Scientist: An arginine on one of the target's helices meets both antibody chains. The target is a bacterial NIF system FeS cluster assembly NifU C-terminal domain-containing protein, and the binder is an Fv, numbered sequentially along each chain.

Target: MREKVEKVLNRDVKPLLKSHGGSVKLVSVSDDGVVKVALTGACQGCPMAKMTLVGLVERTLKSKIPEVKKVIG

Starting design: VH: EVQLVESGGGVVQPGRSLRLSCAASEFTSGLILMHWVRQAPGKGLEWVALIFWHVNLEYYADSVKGRFTISRDNSKNTLYLQMNSLRAEDTAVYYCAREAFRLGSTFHGMDVWGQGTTVTVSS VL: EIVMTQSPAFMSATPGDKVNISCKASQDIRNVVNWYQQKPGEAAIFIIQEAKKLQPGISPRFSGSGYGTDFTLTINNIESEDAAYYFCLQSYIFRYTFGGGTKVEIK

Modelled complex:
Amino acid sequence: MREKVEKVLNRDVKPLLKSHGGSVKLVSVSDDGVVKVALTGACQGCPMAKMTLVGLVERTLKSKIPEVKKVIG
Amino acid sequence: EVQLVESGGGVVQPGRSLRLSCAASEFTSGLILMHWVRQAPGKGLEWVALIFWHVNLEYYADSVKGRFTISRDNSKNTLYLQMNSLRAEDTAVYYCAREAFRLGSTFHGMDVWGQGTTVTVSS
Amino acid sequence: EIVMTQSPAFMSATPGDKVNISCKASQDIRNVVNWYQQKPGEAAIFIIQEAKKLQPGISPRFSGSGYGTDFTLTINNIESEDAAYYFCLQSYIFRYTFGGGTKVEIK
Repeated sequence: MREKVEKVLNRDVKPLLKSHGGSVKLVSVSDDGVVKVALTGACQGCPMAKMTLVGLVERTLKSKIPEVKKVIG
Repeated sequence: EVQLVESGGGVVQPGRSLRLSCAASEFTSGLILMHWVRQAPGKGLEWVALIFWHVNLEYYADSVKGRFTISRDNSKNTLYLQMNSLRAEDTAVYYCAREAFRLGSTFHGMDVWGQGTTVTVSS
Repeated sequence: EIVMTQSPAFMSATPGDKVNISCKASQDIRNVVNWYQQKPGEAAIFIIQEAKKLQPGISPRFSGSGYGTDFTLTINNIESEDAAYYFCLQSYIFRYTFGGGTKVEIK
């Protein structure tokens, strides 16, 4: 599952976040489908931007990888 | 204030193609999704496709995947729907809609809609 | 695919009534349901965000509730101008799906 998650992050999520001055790093993937990420770049210090962008990462991963249950940042 | 105007609808025979356009009065910066939503006569709303305004990331309903292509030209503030291999069941009013992301919310909605353009597919 | 099932498909109401429209998701989608109103011959209008957040300019007679799989749109003190189709929409994943719609008529 980690390899699938990293491929989707690299292909779909990083280009999207880059267009808005940021990026994402994969921290961990649990066996039960919890994915931890770290936002990097322009919005990493803003709680409101973090909420919106982590939600965007979550929807993108769930849309491509049904086994993903939750994304935390 | 954003206004959306669809065009390109018409009457076509099954198997033919048609391209719809959606002109936006303005887009500013920000994370924006653009959508096509259709409504067959006497029926409910059906979501068709979306595209992110600033990247080529697209999603489609199963009913149109492989036949329809959503695209955009940011220099013209214009969204497109290329509809190939049209079938009678594609007969509908087609709406374009904007979904703008706002800080502090995880999920948003299609808050601006056009007036629609009518596509009729009949022999 | 996440299926959104609305009920009833049709209702008739009298001015002043309180009406409830149900929307049920085929899986847990948390609060990720929006509600739309569509009057005959018009585009839809966005009325409720994330199950319960009333949109600007929308009458406070409208409210929403629910979490998980069961969601409700409530119209208090219904008026003749509220005659419309109402749709729920899930955006939990990017393949969005509408409910089948509820047609509300006012006697």

How is that arginine held?

Colleague: Target R59 lies against heavy-chain F107 and hydrogen-bonds to light-chain Y96 and the backbone of light-chain S91. Nearby, CDR-H3 backbone bonds to target T52, and heavy-chain F52 covers target L16 and L56. All structures and outcomes here are computed, and none is confirmed by experiment.

Scientist: The first trial is heavy-chain V55R with light-chain I93L. What happens?

Colleague: It scores about level with the start, which remains the incumbent. In CDR-H2, the longer arginine keeps the valine's contact with target L16 and also reaches P15. In CDR-L3, leucine stays against target K62 but leaves S63. The changes may cancel, or both may matter little.

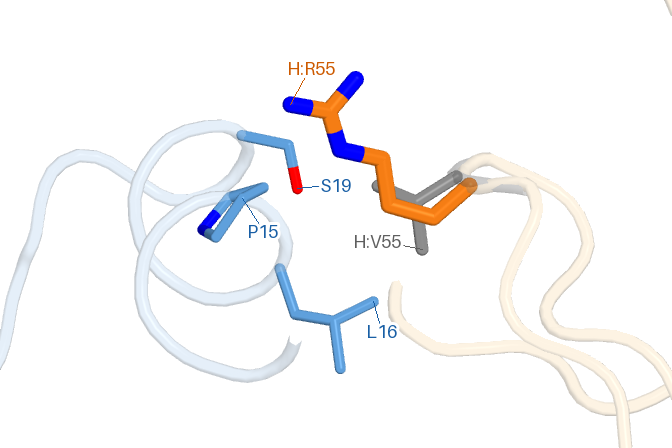
Heavy-chain V55R beside target P15, L16 and S19, with the old side chain gray, the new one orange and target residues blue. These views use one predicted model apiece and draw its polar contacts as dashes; the text counts only contacts that most of the models share.

Scientist: What about heavy-chain L31Q/L57P/S105R with light-chain Y96H?

Colleague: The calculation disfavors it. In CDR-H1, glutamine trades the leucine's packing against target H20 and L56 for contact with L16 and a hydrogen bond to S19. The proline still meets target D12. However, heavy-chain positions 102 and 105 lose their backbone bonds to target T52, and the shorter histidine only grazes R59. Those lost bonds plausibly outweigh the new one.

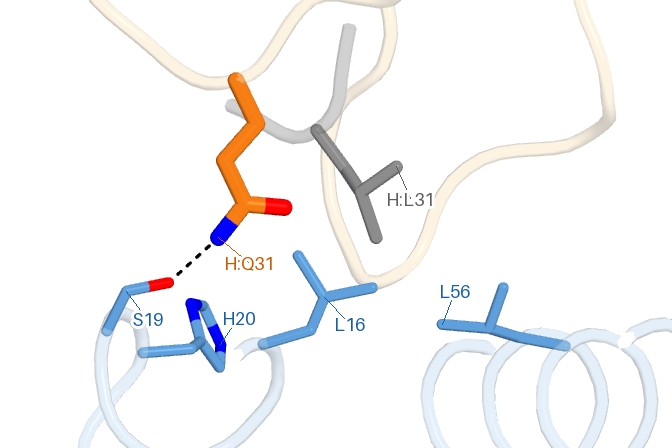
Heavy-chain L31Q with target L16, S19, H20 and L56.

Scientist: And heavy-chain F52Y with light-chain I93V?

Colleague: That scores below the incumbent. Tyrosine still covers target L16 and L56 and adds a hydrogen bond to T60, while valine loses target S63. Elsewhere, the backbone bonds from heavy-chain G104 to target T52 and from light-chain S91 to target R59 disappear. Accommodating the hydroxyl may shift the loops, though the valine could also be responsible.

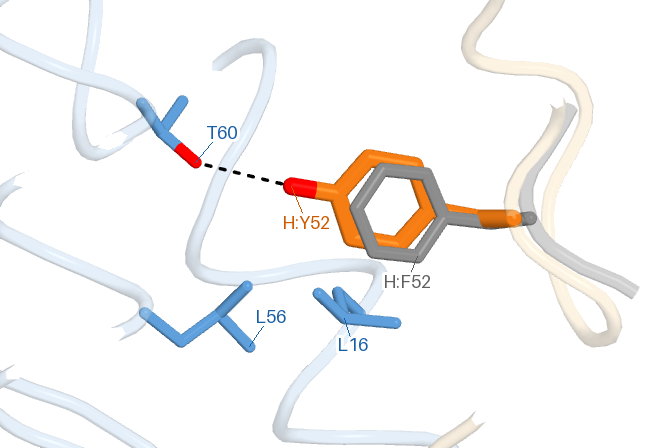
Heavy-chain F52Y with target L16, L56 and T60.

Scientist: How does heavy-chain F107W fare with light-chain S91A/Y92K/I93F?

Colleague: It is far inferior by the score, and no reliable pose emerges. The original residues line target R59, K62 and S63. Larger rings might crowd that stretch, and lysine adds positive charge to a basic neighborhood, but these are only guesses.

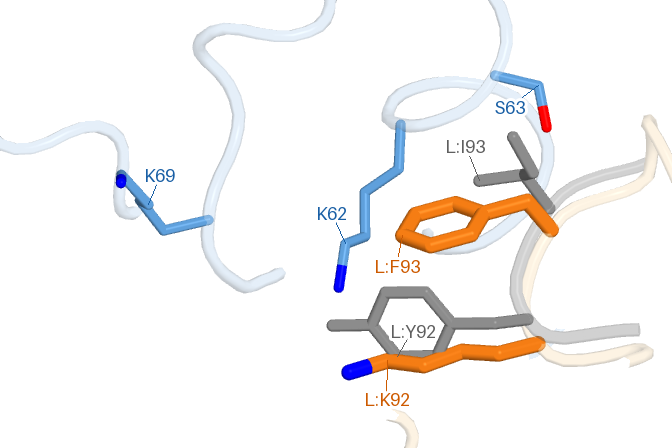
Light-chain Y92K/I93F with target K62, S63 and K69.

Scientist: What does light-chain S91A/Y92Q do?

Colleague: It is predicted to boost binding and becomes the incumbent. Alanine keeps the bond to target R59, which uses the backbone and needs no serine hydroxyl. Glutamine rests against target K62 as tyrosine did, but without the hydrogen bond. These contacts don't explain the gain, and neither replacement can take the credit alone.

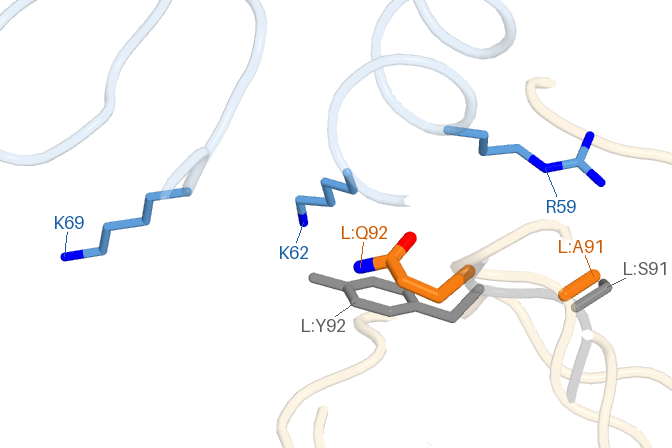
Light-chain S91A/Y92Q with target R59, K62 and K69.

Scientist: From there, what about heavy-chain T106A with light-chain F94D?

Colleague: The predicted effect is negative, and the antibody sits differently. The phenylalanine packs against target R59, T60 and S63, with a backbone bond to S63, whereas the aspartate ends up at L16. Heavy-chain position 106 moves from target G55 to K62. A small, charged side chain probably cannot replace the ring's broad packing.

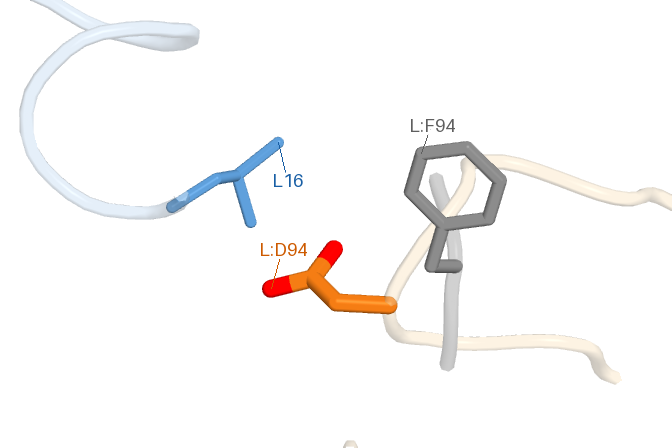
Light-chain F94D near target L16, with the old binder laid onto the new pose.

Scientist: Next is heavy-chain L57M/E99I with light-chain F94H/Y96D.

Colleague: It scores far below the incumbent, with no dependable placement. In the incumbent, the leucine meets target D12, and the glutamate, phenylalanine and tyrosine all border target R59, the glutamate only faintly. Aspartate might seem a natural partner for arginine, but it lacks tyrosine's reach. Losing both light-chain residues' original packing and bonding is a plausible cause.

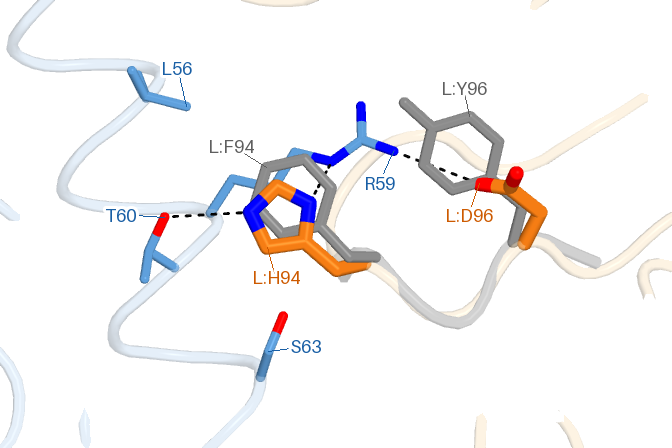
Light-chain F94H/Y96D with target L56, R59, T60 and S63.

Scientist: And heavy-chain L31F/E99L?

Colleague: The calculation strongly disfavors it, again leaving the pose uncertain. Phenylalanine may be too bulky where leucine now meets target L16 and H20. Both trials that make heavy-chain E99 hydrophobic fare badly, so its charge may help near target R59 or support CDR-H3, though neither isolates it.

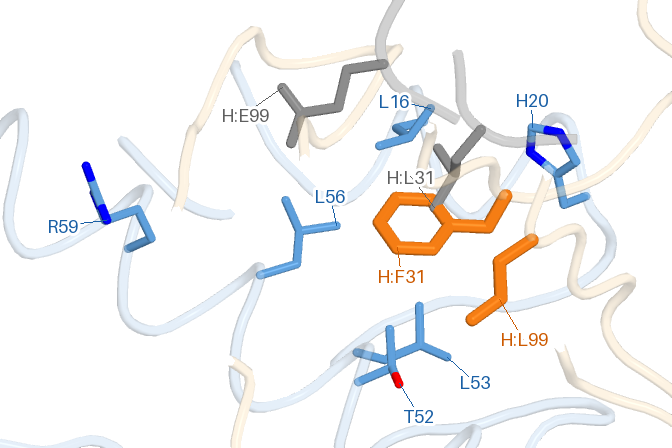
Heavy-chain L31F/E99L with target L16, H20, T52, L56 and R59.

Scientist: What comes of heavy-chain Y59F with light-chain R30K?

Colleague: The score is essentially unchanged, so the incumbent stays. Phenylalanine lies against target S63 and K64 just as tyrosine does, suggesting the hydroxyl is dispensable. In CDR-L1, lysine preserves both the salt bridge to target E58 and the unfavorable proximity to K62. Heavy-chain T106 loses target G55 with little apparent cost.

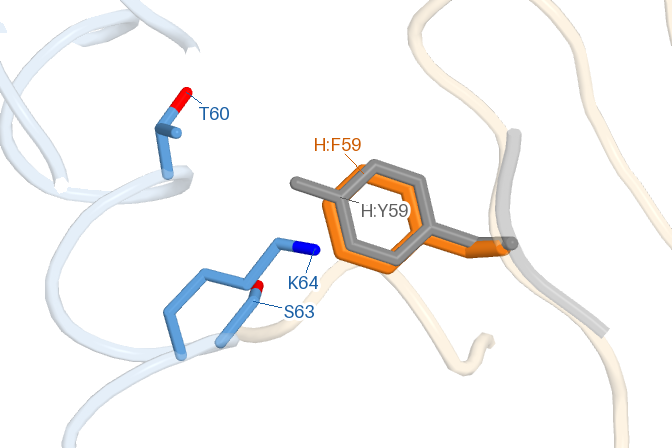
Heavy-chain Y59F with target T60, S63 and K64.

Scientist: How about heavy-chain F101R with light-chain Q92Y?

Colleague: That is predicted to diminish binding sharply. The restored tyrosine meets target K62, as glutamine does. The arginine gives up the phenylalanine's packing against target L56 and scarcely reaches T52, while heavy-chain G104 loses its bond to that threonine. Charge at a hydrophobic contact is the likelier problem, although the reversion may contribute.

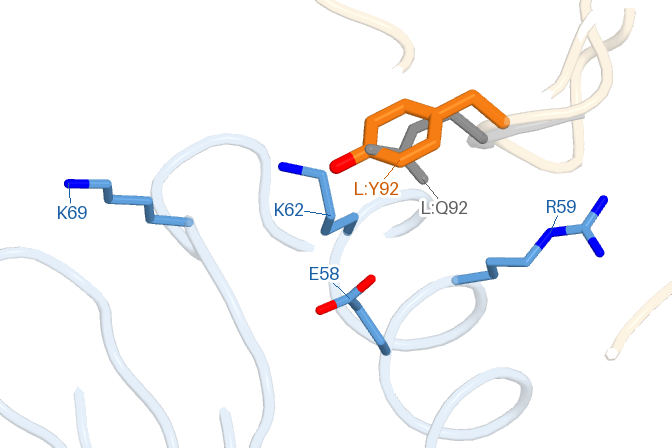
Light-chain Q92Y with target E58, R59, K62 and K69.

Scientist: And heavy-chain V55P/F107Y?

Colleague: It is much inferior by the score. Proline loses the valine's hold on target L16, and heavy-chain Y59 slips off target S63. The new tyrosine still lies against target R59. Proline's restricted backbone may distort CDR-H2, but a cost from the added hydroxyl cannot be excluded.

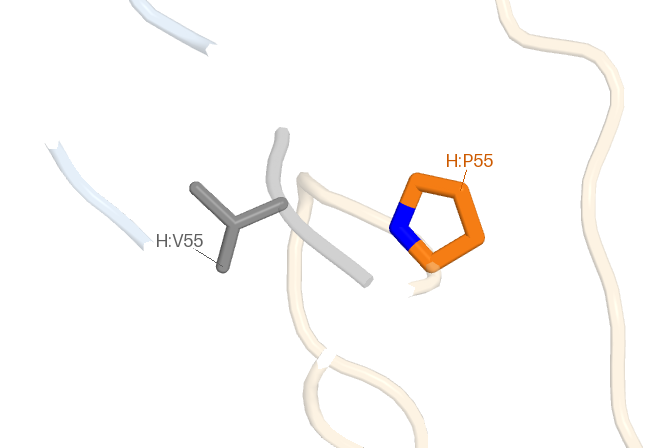
Heavy-chain V55P, with the old binder laid onto the new pose and no target residue close enough to draw.

Scientist: What about heavy-chain G104S/S105Y with light-chain Q92K/F94Y?

Colleague: The predicted effect is strongly negative, with no trustworthy pose. In the incumbent, the glycine's backbone bonds to target M48 and T52, and the serine's to T52. Larger residues could obstruct that close approach. The light-chain replacements also put positive charge by target K62 and a hydroxyl on the ring beside T60, so the cause is unresolved.

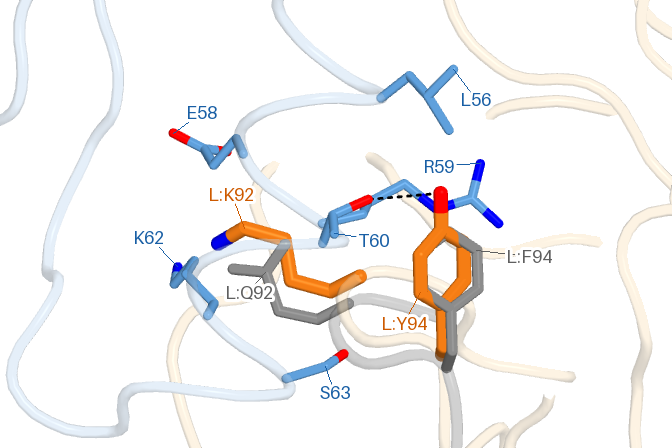
Light-chain Q92K/F94Y with target L56, R59, T60, K62 and S63.

Scientist: Then heavy-chain G30P/V55L/R102T with light-chain Y96F?

Colleague: It falls far below the incumbent in score. Proline makes fuller contact with target H20 than glycine does, and leucine keeps target L16. But threonine loses the arginine's backbone bond to target T52, and phenylalanine lacks the hydroxyl that bonds to R59. The same bonds vanish in the disfavored trial containing light-chain Y96H, which suggests they matter.

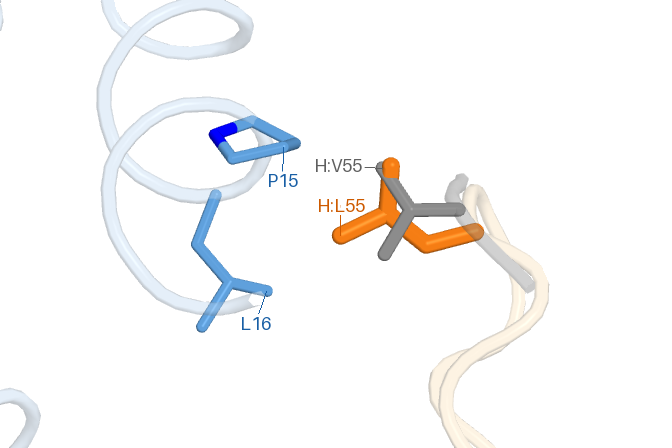
Heavy-chain V55L with target P15 and L16.

Scientist: How does heavy-chain F52Y/L57Y/S105Y/F107E turn out?

Colleague: It is heavily disfavored by the calculation, and its placement is unreliable. Tyrosines add bulk or polarity where the incumbent meets target L16, L56, D12 and T52. Glutamate offers target R59 an opposite charge but removes the ring it rests against. Any of these could be costly.

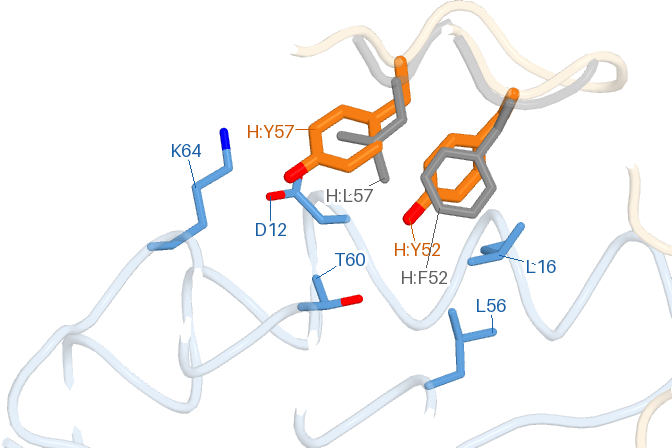
Heavy-chain F52Y/L57Y with target D12, L16, L56, T60 and K64, the variant laid onto the earlier design's pose.

Scientist: And heavy-chain F52W/H54N/F101L with light-chain R30E?

Colleague: The calculation favors it, and it becomes the incumbent. Tryptophan keeps target L16 and L56 covered, so size alone is unlikely to explain the tyrosine results there. Leucine retains target L56 and adds T52, while neither histidine nor asparagine makes steady contact. Heavy-chain V55 gains target P15, and heavy-chain Y59 loses target S63. Glutamate swaps a salt bridge with target E58 for one with K70, and now sits near like charge at E58 instead of K62. Better hydrophobic fit or charge pairing could each explain the gain.

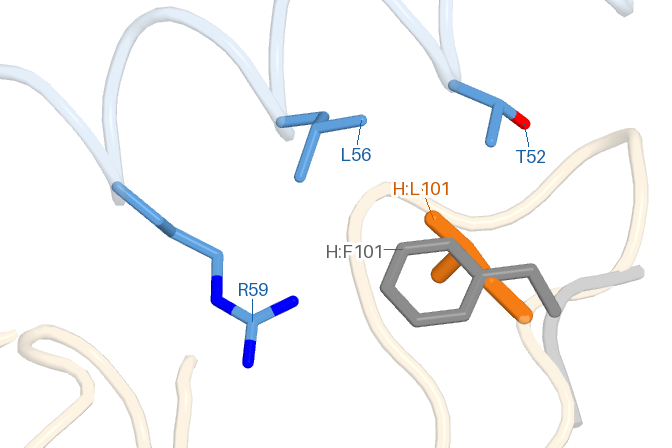
Heavy-chain F101L with target T52, L56 and R59.

Scientist: Which design is best overall?

Colleague: That one, carrying heavy-chain F52W/H54N/F101L and light-chain R30E/S91A/Y92Q. It scores far above the start, with moderate confidence in the predicted interface.

Final design: VH: EVQLVESGGGVVQPGRSLRLSCAASEFTSGLILMHWVRQAPGKGLEWVALIWWNVNLEYYADSVKGRFTISRDNSKNTLYLQMNSLRAEDTAVYYCAREALRLGSTFHGMDVWGQGTTVTVSS VL: EIVMTQSPAFMSATPGDKVNISCKASQDIENVVNWYQQKPGEAAIFIIQEAKKLQPGISPRFSGSGYGTDFTLTINNIESEDAAYYFCLQAQIFRYTFGGGTKVEIK

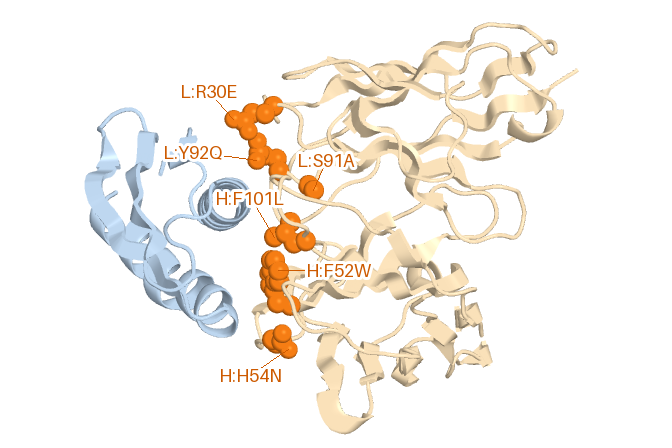
The whole final complex, with the target pale blue, the binder pale orange and side chains that differ from the start as orange spheres.

Scientist: So what does this target want from a binder?

Colleague: The predictions favor hydrophobic cover for target L16 and L56, from tryptophan at heavy-chain 52 and leucine at heavy-chain 101. They favor CDR-H3 backbone bonded to target T52, with heavy-chain R102, G104 and S105 retained. Around target R59, they favor the rings of heavy-chain F107 and light-chain F94, the hydroxyl of light-chain Y96 and the backbone of a small residue at light-chain 91. Neutral glutamine at light-chain 92 suits target K62, while heavy-chain 59 accepts phenylalanine or tyrosine, and light-chain 30 can find a partner for either charge.

Because the replacements come in groups, the warnings are inferences. The predictions argue against charges replacing the packing rings, bulk at heavy-chain 104 and 105, proline at heavy-chain 55, hydrophobic residues at heavy-chain 99, and new hydrogen bonds gained at the expense of those to target T52 and R59.